Side-chain edits in a minibinder for a Psychrobacter acetyltransferase

A binder at this site has to cover hydrophobic side chains without stranding the charged ones between them. The target, ribosomal-protein-alanine N-acetyltransferase from Psychrobacter, presents strands on which leucines and isoleucines lie among glutamates and arginines, bordered by a helix and loops bearing aromatic rings. Burying the nonpolar groups is generally favorable, whereas burying a charge is costly unless it finds a partner.

Target sequence: MRRLRVKQSTEYDICSVTDASHDTDLVRQIANIEALIQPHDAWSQDSIASLLSQDSNHCWAVIEGSLKANVGDENEIKVVAYCLYSTVFETAEILRIGTHPKYQRQGLATCLLKPLIKHMPNKELERILLEVRADNHAAIALYKKMGFELIHTRIAYYSSPVCDALIMAYQDTNND

Starting binder, 78 residues: SAVEKAQEMKIKVIEKMAEVKNNPEGRDELIELAKSAIEEVKKMLDESDEGDRFLLRQVLRFLMFELVLVLQEMKQQQ

Co-folded model of the target and the binder:
């Protein structure tokens, strides 16, 4: 389990969510966060499980309270952020990324994406693709800061409200 | 089923992607295959019940990303 330091006073862990049969509680918690942050397009526990049954799909979760939890106490593991992505050849496509409302603006999305970017050579990835609402200015600014660039716009792709979708890409460069 | 047919189309696109990696002459063929698969999956979405829609949307998303990527690669080679 990877240790992640987001703030000096708070420690989070990152864990792999492998499949619904082994990680049922984690998948349920992800679906609960989906219901909070995606009121018109929440992914259900069953939908997430069906995605994870495919070998090309991967999920990472940021966990609060997993390491050094007090034994015999109210030491429940809590998912606070997650990222689902798919790999085909040299491309990773971000399928979903979300952060629990109480934990937003603490850099947790960055903590999920940075390891993926850092390990692109080890995973033989040349690019990471993501899709974001054009009105999600905070996420767009974050992705640009991380090195993602706009490569395409799909006009009026989202609904509720109607909004363009920006397709952004992080490209691994040969000159690094 | 509709999901199975869509997954077969996704596999055909993936197989063509593998061919094109070493033979860029096939990119126009890949683009047309992806466009055709996109239109067919859109028809499946219009005709499918809600049980199949989630997975069909994910196949559609894959196909649309791949089309964008191939078109982006062609622009960068100019």
């Amino acid at each position: 389990m990877r240790r992640l330091r987001v703030k000096q006073s708070t420690e989070y862990d990152i864990c792999s969510v492998t499949d619904a049969s082994h990680d049922t509680d984690l998948v349920r918690q992800i679906a609960n966060i989906e219901a909070l942050i995606q009121p018109h397009d929440a992914w259900s526990q069953d939908s997430i499980a069906s995605l994870l049954s495919q070998d090309s799909n991967h999920c990472w979760a940021v966990i609060e309270g997993s390491l050094k939890a007090n034994v015999g106490d109210e030491n429940e593991i809590k998912v606070v952020a997650y990222c689902l992505y798919s790999t085909v050849f040299e491309t990773a496509e971000i399928l979903r990324i979300g952060t629990h409302p109480k934990y937003q603006r603490q850099g947790l999305a960055t903590c999920l994406l940075k390891p993926l970017i850092k390990h692109m050579p080890n995973k033989e990835l040349e690019r990471i693709l993501l899709e974001v609402r054009a009105d999600n200015h905070a996420a767009i600014a974050l992705y640009k800061k991380m090195g993602f660039e706009l490569i395409h716009t799909r006009i009026a792709y989202y609904s509720s409200p109607v909004c363009d979708a920006l397709i952004m890409a992080y490209q691994d460069t040969n000159n690094d | 089923s509709a999901v199975e047919k869509a997954q077969e189309m996704k596999i055909k696109v993936i197989e063509k992607m593998a061919e094109v990696k070493n033979n860029p002459e096939g990119r126009d063929e890949l683009i047309e295959l992806a466009k055709s698969a996109i239109e067919e999956v859109k028809k499946m979405l219009d005709e499918s019940d809600e049980g199949d829609r989630f997975l069909l949307r994910q196949v559609l998303r894959f196909l649309m990303f791949e089309l964008v990527l191939v078109l982006q690669e062609m622009k960068q080679q100019q």

All structures and effects on binding described here are computed, not measured.

The binder uses mainly its third helix, from F54 to Q72, while its first helix rests beside the target's V88, F89 and E90. Each variant carries one edit to the binder and is compared with the reference, the best design so far, which at first is the starting sequence.

With M17N, in the first helix, predicted binding is weaker. The methionine lies against the target's F89, whereas asparagine only grazes the target's R127. Binder K21 gains a salt bridge to target E126, but binder M64 loses a backbone hydrogen bond to target R154. A short, polar amide is probably a poor substitute for methionine beside an aromatic ring, and M17 stays.

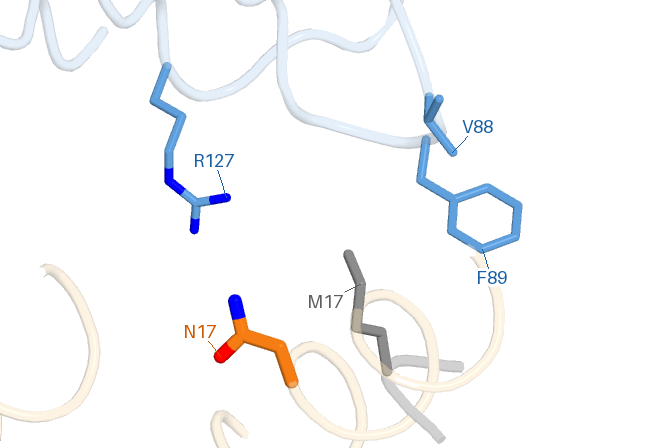
M17N with target V88, F89 and R127; in the close-ups the old side chain is gray, the new one orange and the target's residues blue. Only one of the repeated predictions is pictured each time, with dashes for its possible hydrogen bonds; the text counts only contacts that most of the models share.

F65L, in the third helix, is predicted to be beneficial. Phenylalanine spreads over the target's E93, L129, L130, E131 and I167, while leucine keeps to E93, L129 and I167. Binder Q72 also trades its packing on target I151 for a hydrogen bond to that residue's backbone. Leucine may cover the hydrophobic spot without crowding the E131 carboxylate, so a smaller footprint need not be a loss. This variant becomes the reference.

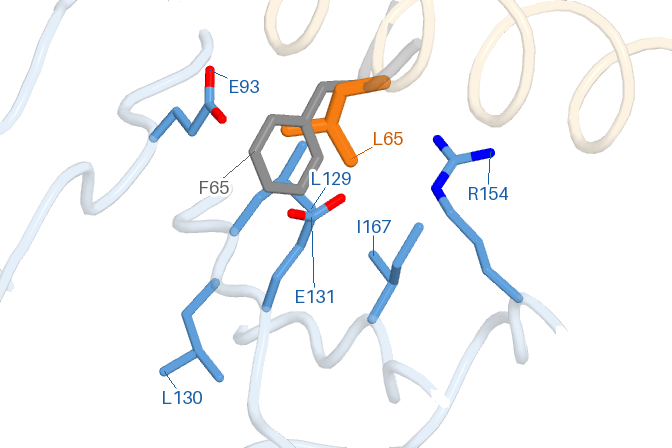
F65L with target E93, L129, L130, E131 and I167.

The charge reversal D49K, in a binder loop, is predicted to be neutral. Neither aspartate nor lysine makes lasting contact with the target, which plausibly explains why the sign of the charge matters so little. The reference keeps D49.

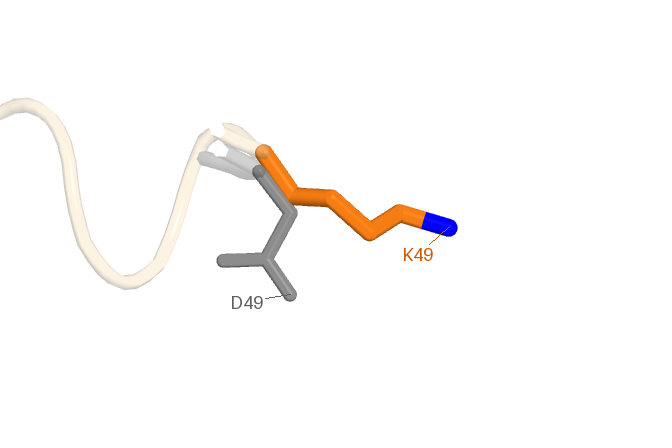
D49K, with no target residue near enough to be drawn.

F62L is expected to give a much weaker binder. The phenylalanine, midway along the third helix, rests on the target's V88. Leucine meets the target's E93 and L95 instead, and binder Q72 loses its hydrogen bond to the I151 backbone. The shorter side chain seems unable to stand in for the ring at V88, so the edit is dropped.

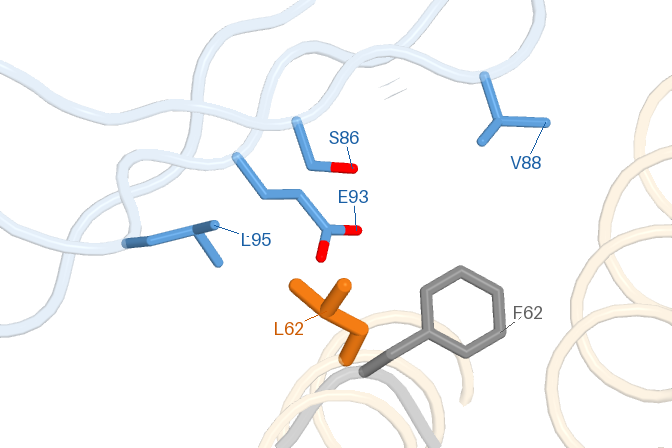
F62L with target S86, V88, E93 and L95.

Next door, R61I is predicted to be severely damaging. The arginine forms a salt bridge with target E93, hydrogen-bonds to the backbone of target I94 and L95, and lies against L95. Isoleucine can make none of these polar bonds and merely brushes target E131, R154 and Y157. Binder E66 ends up near the like charge of E93, and the Q72 hydrogen bond disappears. Removing the positive partner from this acidic spot is the likely cost, and R61 is retained.

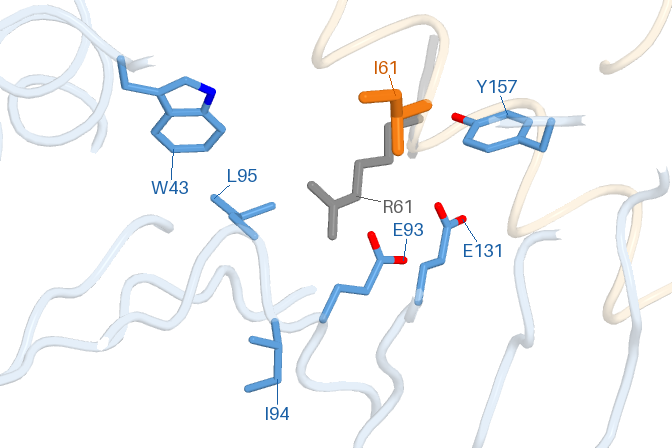
R61I with target E93, I94, L95, E131 and Y157.

For L69M, farther along the same helix, predicted binding is far weaker. Leucine sits on the target's R127 and L129, but the methionine variant is modelled in a different pose, with residue 69 against target I155. Because the whole binder moves, the contacts do not show why so modest a substitution costs so much. The reference is unchanged.

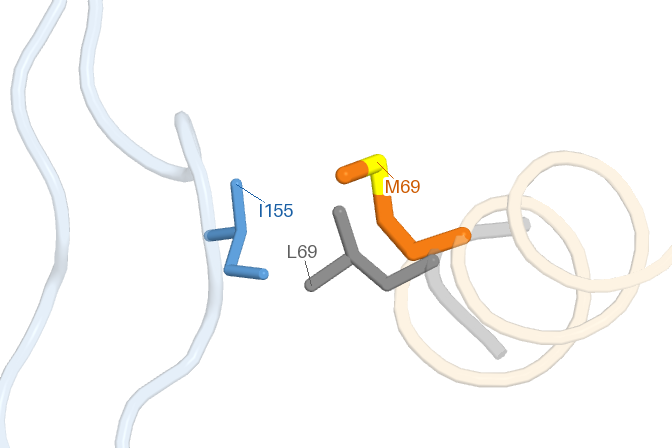
L69M with target I155, the old binder overlaid on the new pose.

F62I is predicted to be strongly deleterious. Like leucine before it, isoleucine leaves target V88 for E93 and L95. Binder M17 and A18 come away from target F89, binder R61 loses its salt bridge to E93, and binder E66 approaches that same glutamate. New contacts, from binder K21 to target E126 and binder L65 to target E131, do not compensate. Both aliphatic replacements suggest that the reach or flat shape of F62 helps seat the binder, and it remains.

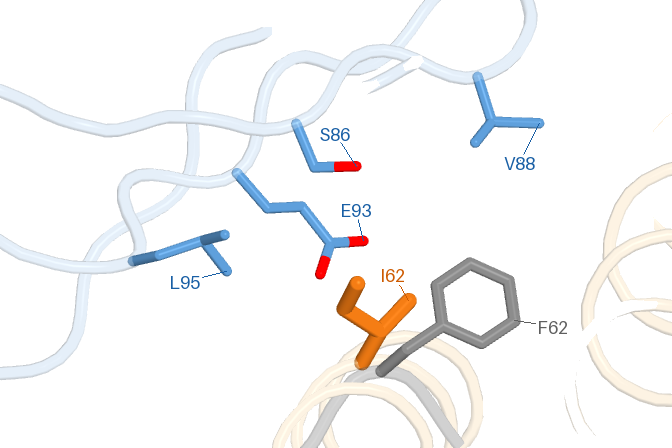
F62I with target S86, V88, E93 and L95.

The L65K variant is expected to be a weaker binder. Leucine's contacts with target E93, L129 and I167 give way to a different pose, in which lysine lies against target Y157. Nearby glutamates might seem to invite a positive charge, but the hydrophobic spot between them apparently suits leucine better. L65 is kept.

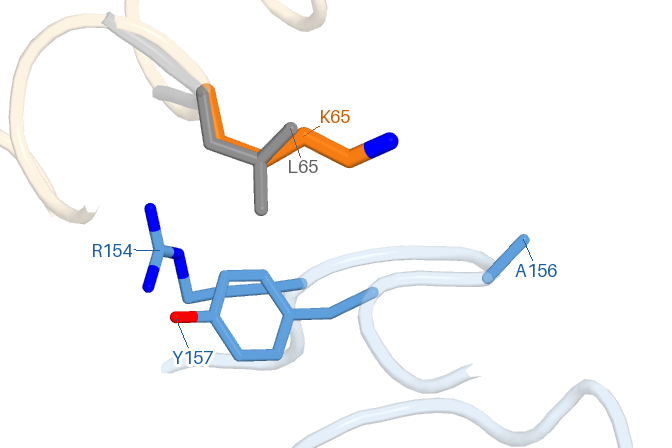
L65K with target R154, A156 and Y157, the old binder overlaid on the new pose.

With R61K, predicted binding is weaker. Lysine preserves the charge, yet here it lies against target E131 and makes neither arginine's salt bridge to E93 nor its hydrogen bonds to the I94 and L95 backbone. The loss is milder than with isoleucine, which suggests that charge helps but also needs the right placement. Arginine stays.

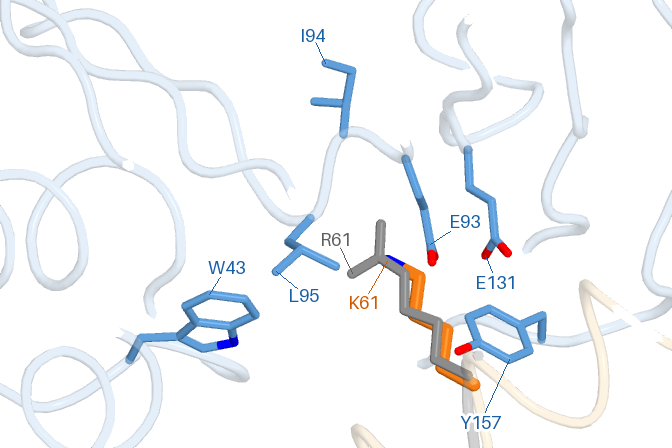
R61K with target E93, I94, L95, E131 and Y157.

Q72W, toward the end of the third helix, is predicted to be advantageous. Glutamine's hydrogen bond to the backbone of target I151 is replaced by tryptophan packing against target I151 and Q171. A broad indole ring probably buries enough surface to outweigh a hydrogen bond at the rim, where water competes for polar groups. The reference now carries F65L and Q72W.

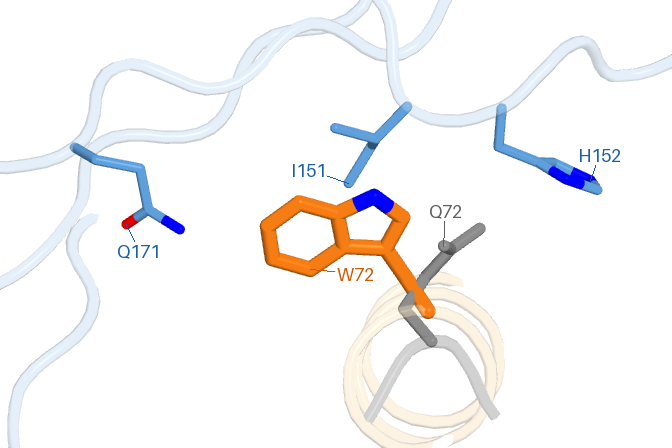
Q72W with target I151, H152 and Q171.

A18E leaves predicted binding essentially unchanged. Alanine and glutamate both touch the target's F89 from the first helix. The longer side chain may preserve that contact while turning its charge toward solvent, but it finds no new partner and is not adopted.

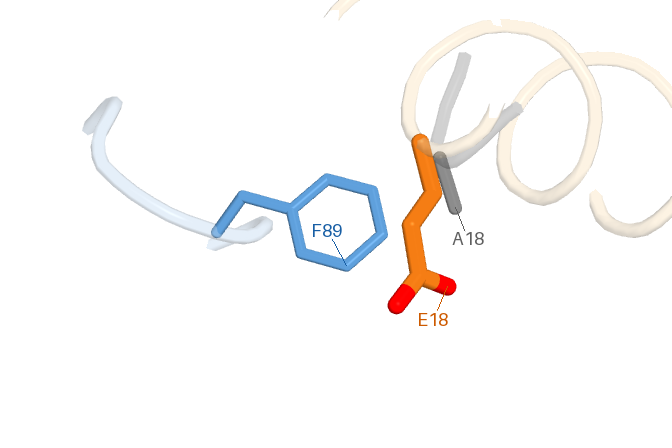
A18E with target F89.

F54I, early in the third helix, is expected to make a far weaker binder. Both side chains contact the target's W43, S47 and L51, and binder L55 even gains a contact with L51, so the list of neighbors does not explain the loss. An aromatic ring may fill this patch more closely than a smaller, beta-branched group, which also suits a helix less well. F54 is retained.

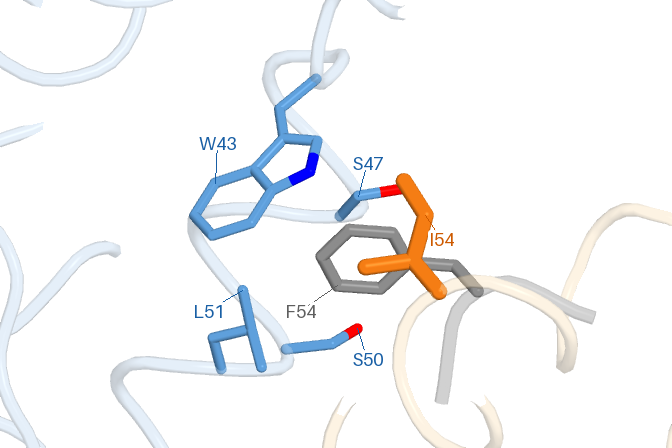
F54I with target W43, S47, S50 and L51.

V68I is predicted to be tolerated, with no clear gain. Valine already touches the target's I151, H152 and I167, and isoleucine keeps these while extending to R154. There seems to be room for the extra carbon but little reward for it, so valine stays.

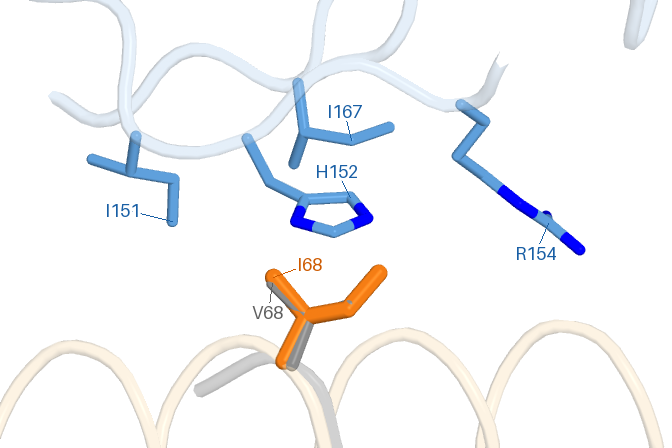
V68I with target I151, H152, R154 and I167.

With L69Y, predicted binding is stronger. In the current reference, leucine contacts only target R127. Tyrosine lies across target R127, L129 and A169 and hydrogen-bonds to Q171. Elsewhere, binder K21 settles against target F89 and E90 and pairs with E126, while binder I14 leaves F89 and binder E73 loses a salt bridge to R127. The ring appears to cover a stretch of strand that leucine leaves open. L69Y joins F65L and Q72W in the reference.

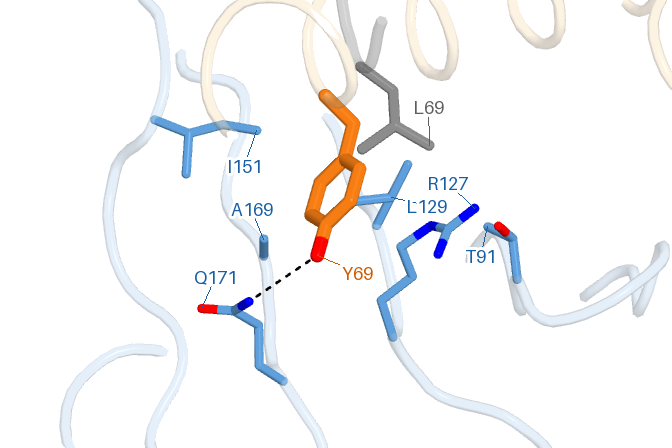
L69Y with target R127, L129, A169 and Q171.

Made on this updated reference, R61K is predicted to be neutral. Arginine now lies against target E93 and L95 and forms a salt bridge with E93. Lysine gives up the L95 packing but keeps the bridge, and it hydrogen-bonds to the backbone of I94 and L95. The contrast with the earlier R61K variant suggests that lysine suffices when it can reach these partners, and shows that an edit's effect depends on its background. With no gain, R61 remains.

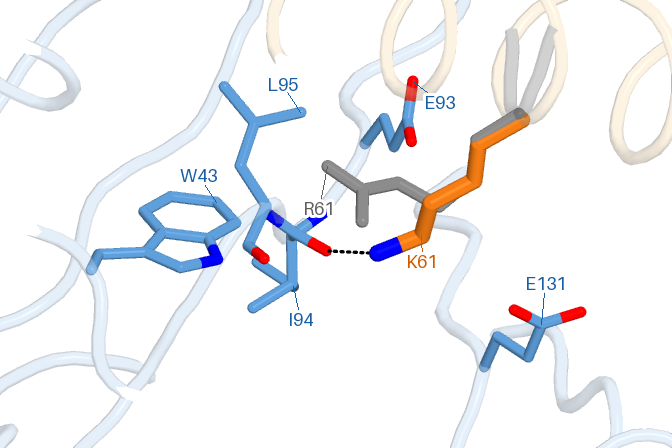
R61K with target E93, I94, L95 and E131.

L65Y is predicted to be deleterious. Tyrosine keeps leucine's contacts with target E93, L129 and I167, and adds both packing and a hydrogen bond with E131. Together with the earlier phenylalanine, this suggests that a ring is too bulky here, even one that finds a polar partner. The reference keeps leucine.

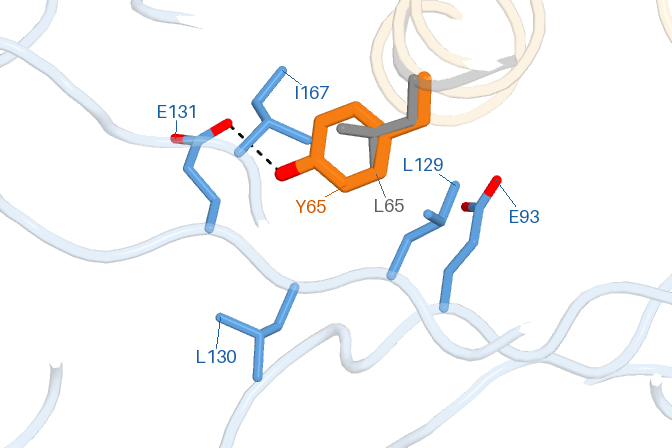
L65Y with target E93, L129, E131 and I167.

Predicted binding holds about steady with Y69F. Phenylalanine loses the hydrogen bond to target Q171 but still covers target R127, L129 and A169, and also lies against I151 and Q171. Since this edit removes only the hydroxyl, the ring probably supplies most of tyrosine's benefit. Y69 is kept.

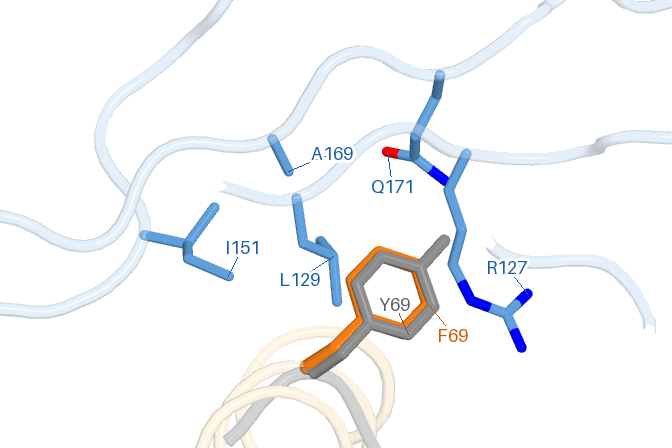
Y69F with target R127, L129, I151, A169 and Q171.

E66M, in the third helix, is predicted to be neutral. Glutamate touches and hydrogen-bonds to target T91 and forms a salt bridge with target R127, while methionine keeps only the T91 packing. The first helix also rearranges: binder I14 and E15 take over target F89 from M17, A18 and K21, and M17 moves to R127. The lost polar bonds may be worth little, or be offset by these shifts. The edit is not carried forward.

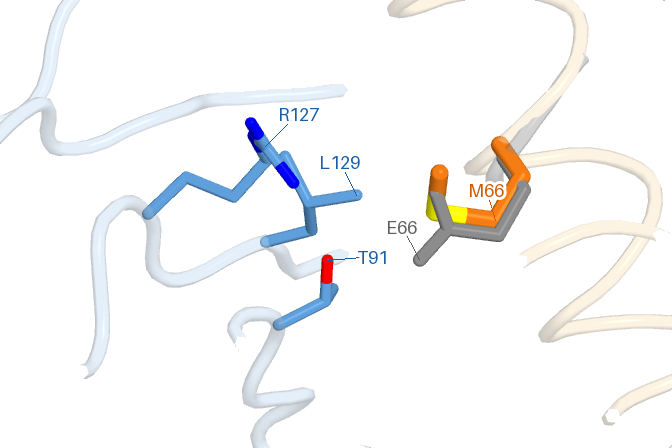
E66M with target T91, R127 and L129.

The best design overall combines F65L, L69Y and Q72W. It is expected to be a much stronger binder than the starting design, and its interface is modelled with confidence.

Final binder: SAVEKAQEMKIKVIEKMAEVKNNPEGRDELIELAKSAIEEVKKMLDESDEGDRFLLRQVLRFLMLELVYVLWEMKQQQ

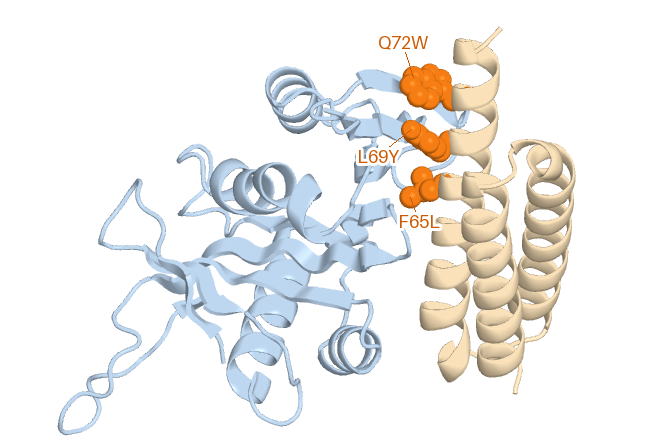
The whole final complex, with the target pale blue, the binder pale orange and the side chains that differ from the start as orange spheres.

For this target, the predictions favor a third helix with aromatic rings at binder position 54, against target W43 and L51, and at position 62, against target V88. Position 61 does best with a positive charge that reaches target E93, and arginine provides it more dependably than lysine. Position 65 favors a compact leucine over target L129 and I167, with valine or isoleucine beside it at 68. Larger rings pay off farther along: tyrosine or phenylalanine at 69, across target R127, L129 and A169, and tryptophan at 72, on target I151 and Q171. In the first helix, methionine at 17 is preferred to asparagine beside target F89, while positions 18, 49 and 66 accept the changes tried.

The predictions argue against smaller aliphatic side chains at 54 or 62, an uncharged isoleucine at 61, a ring or lysine at 65, and methionine at 69. Throughout, they favor a side chain that fits its patch over one that simply adds contacts or a hydrogen bond.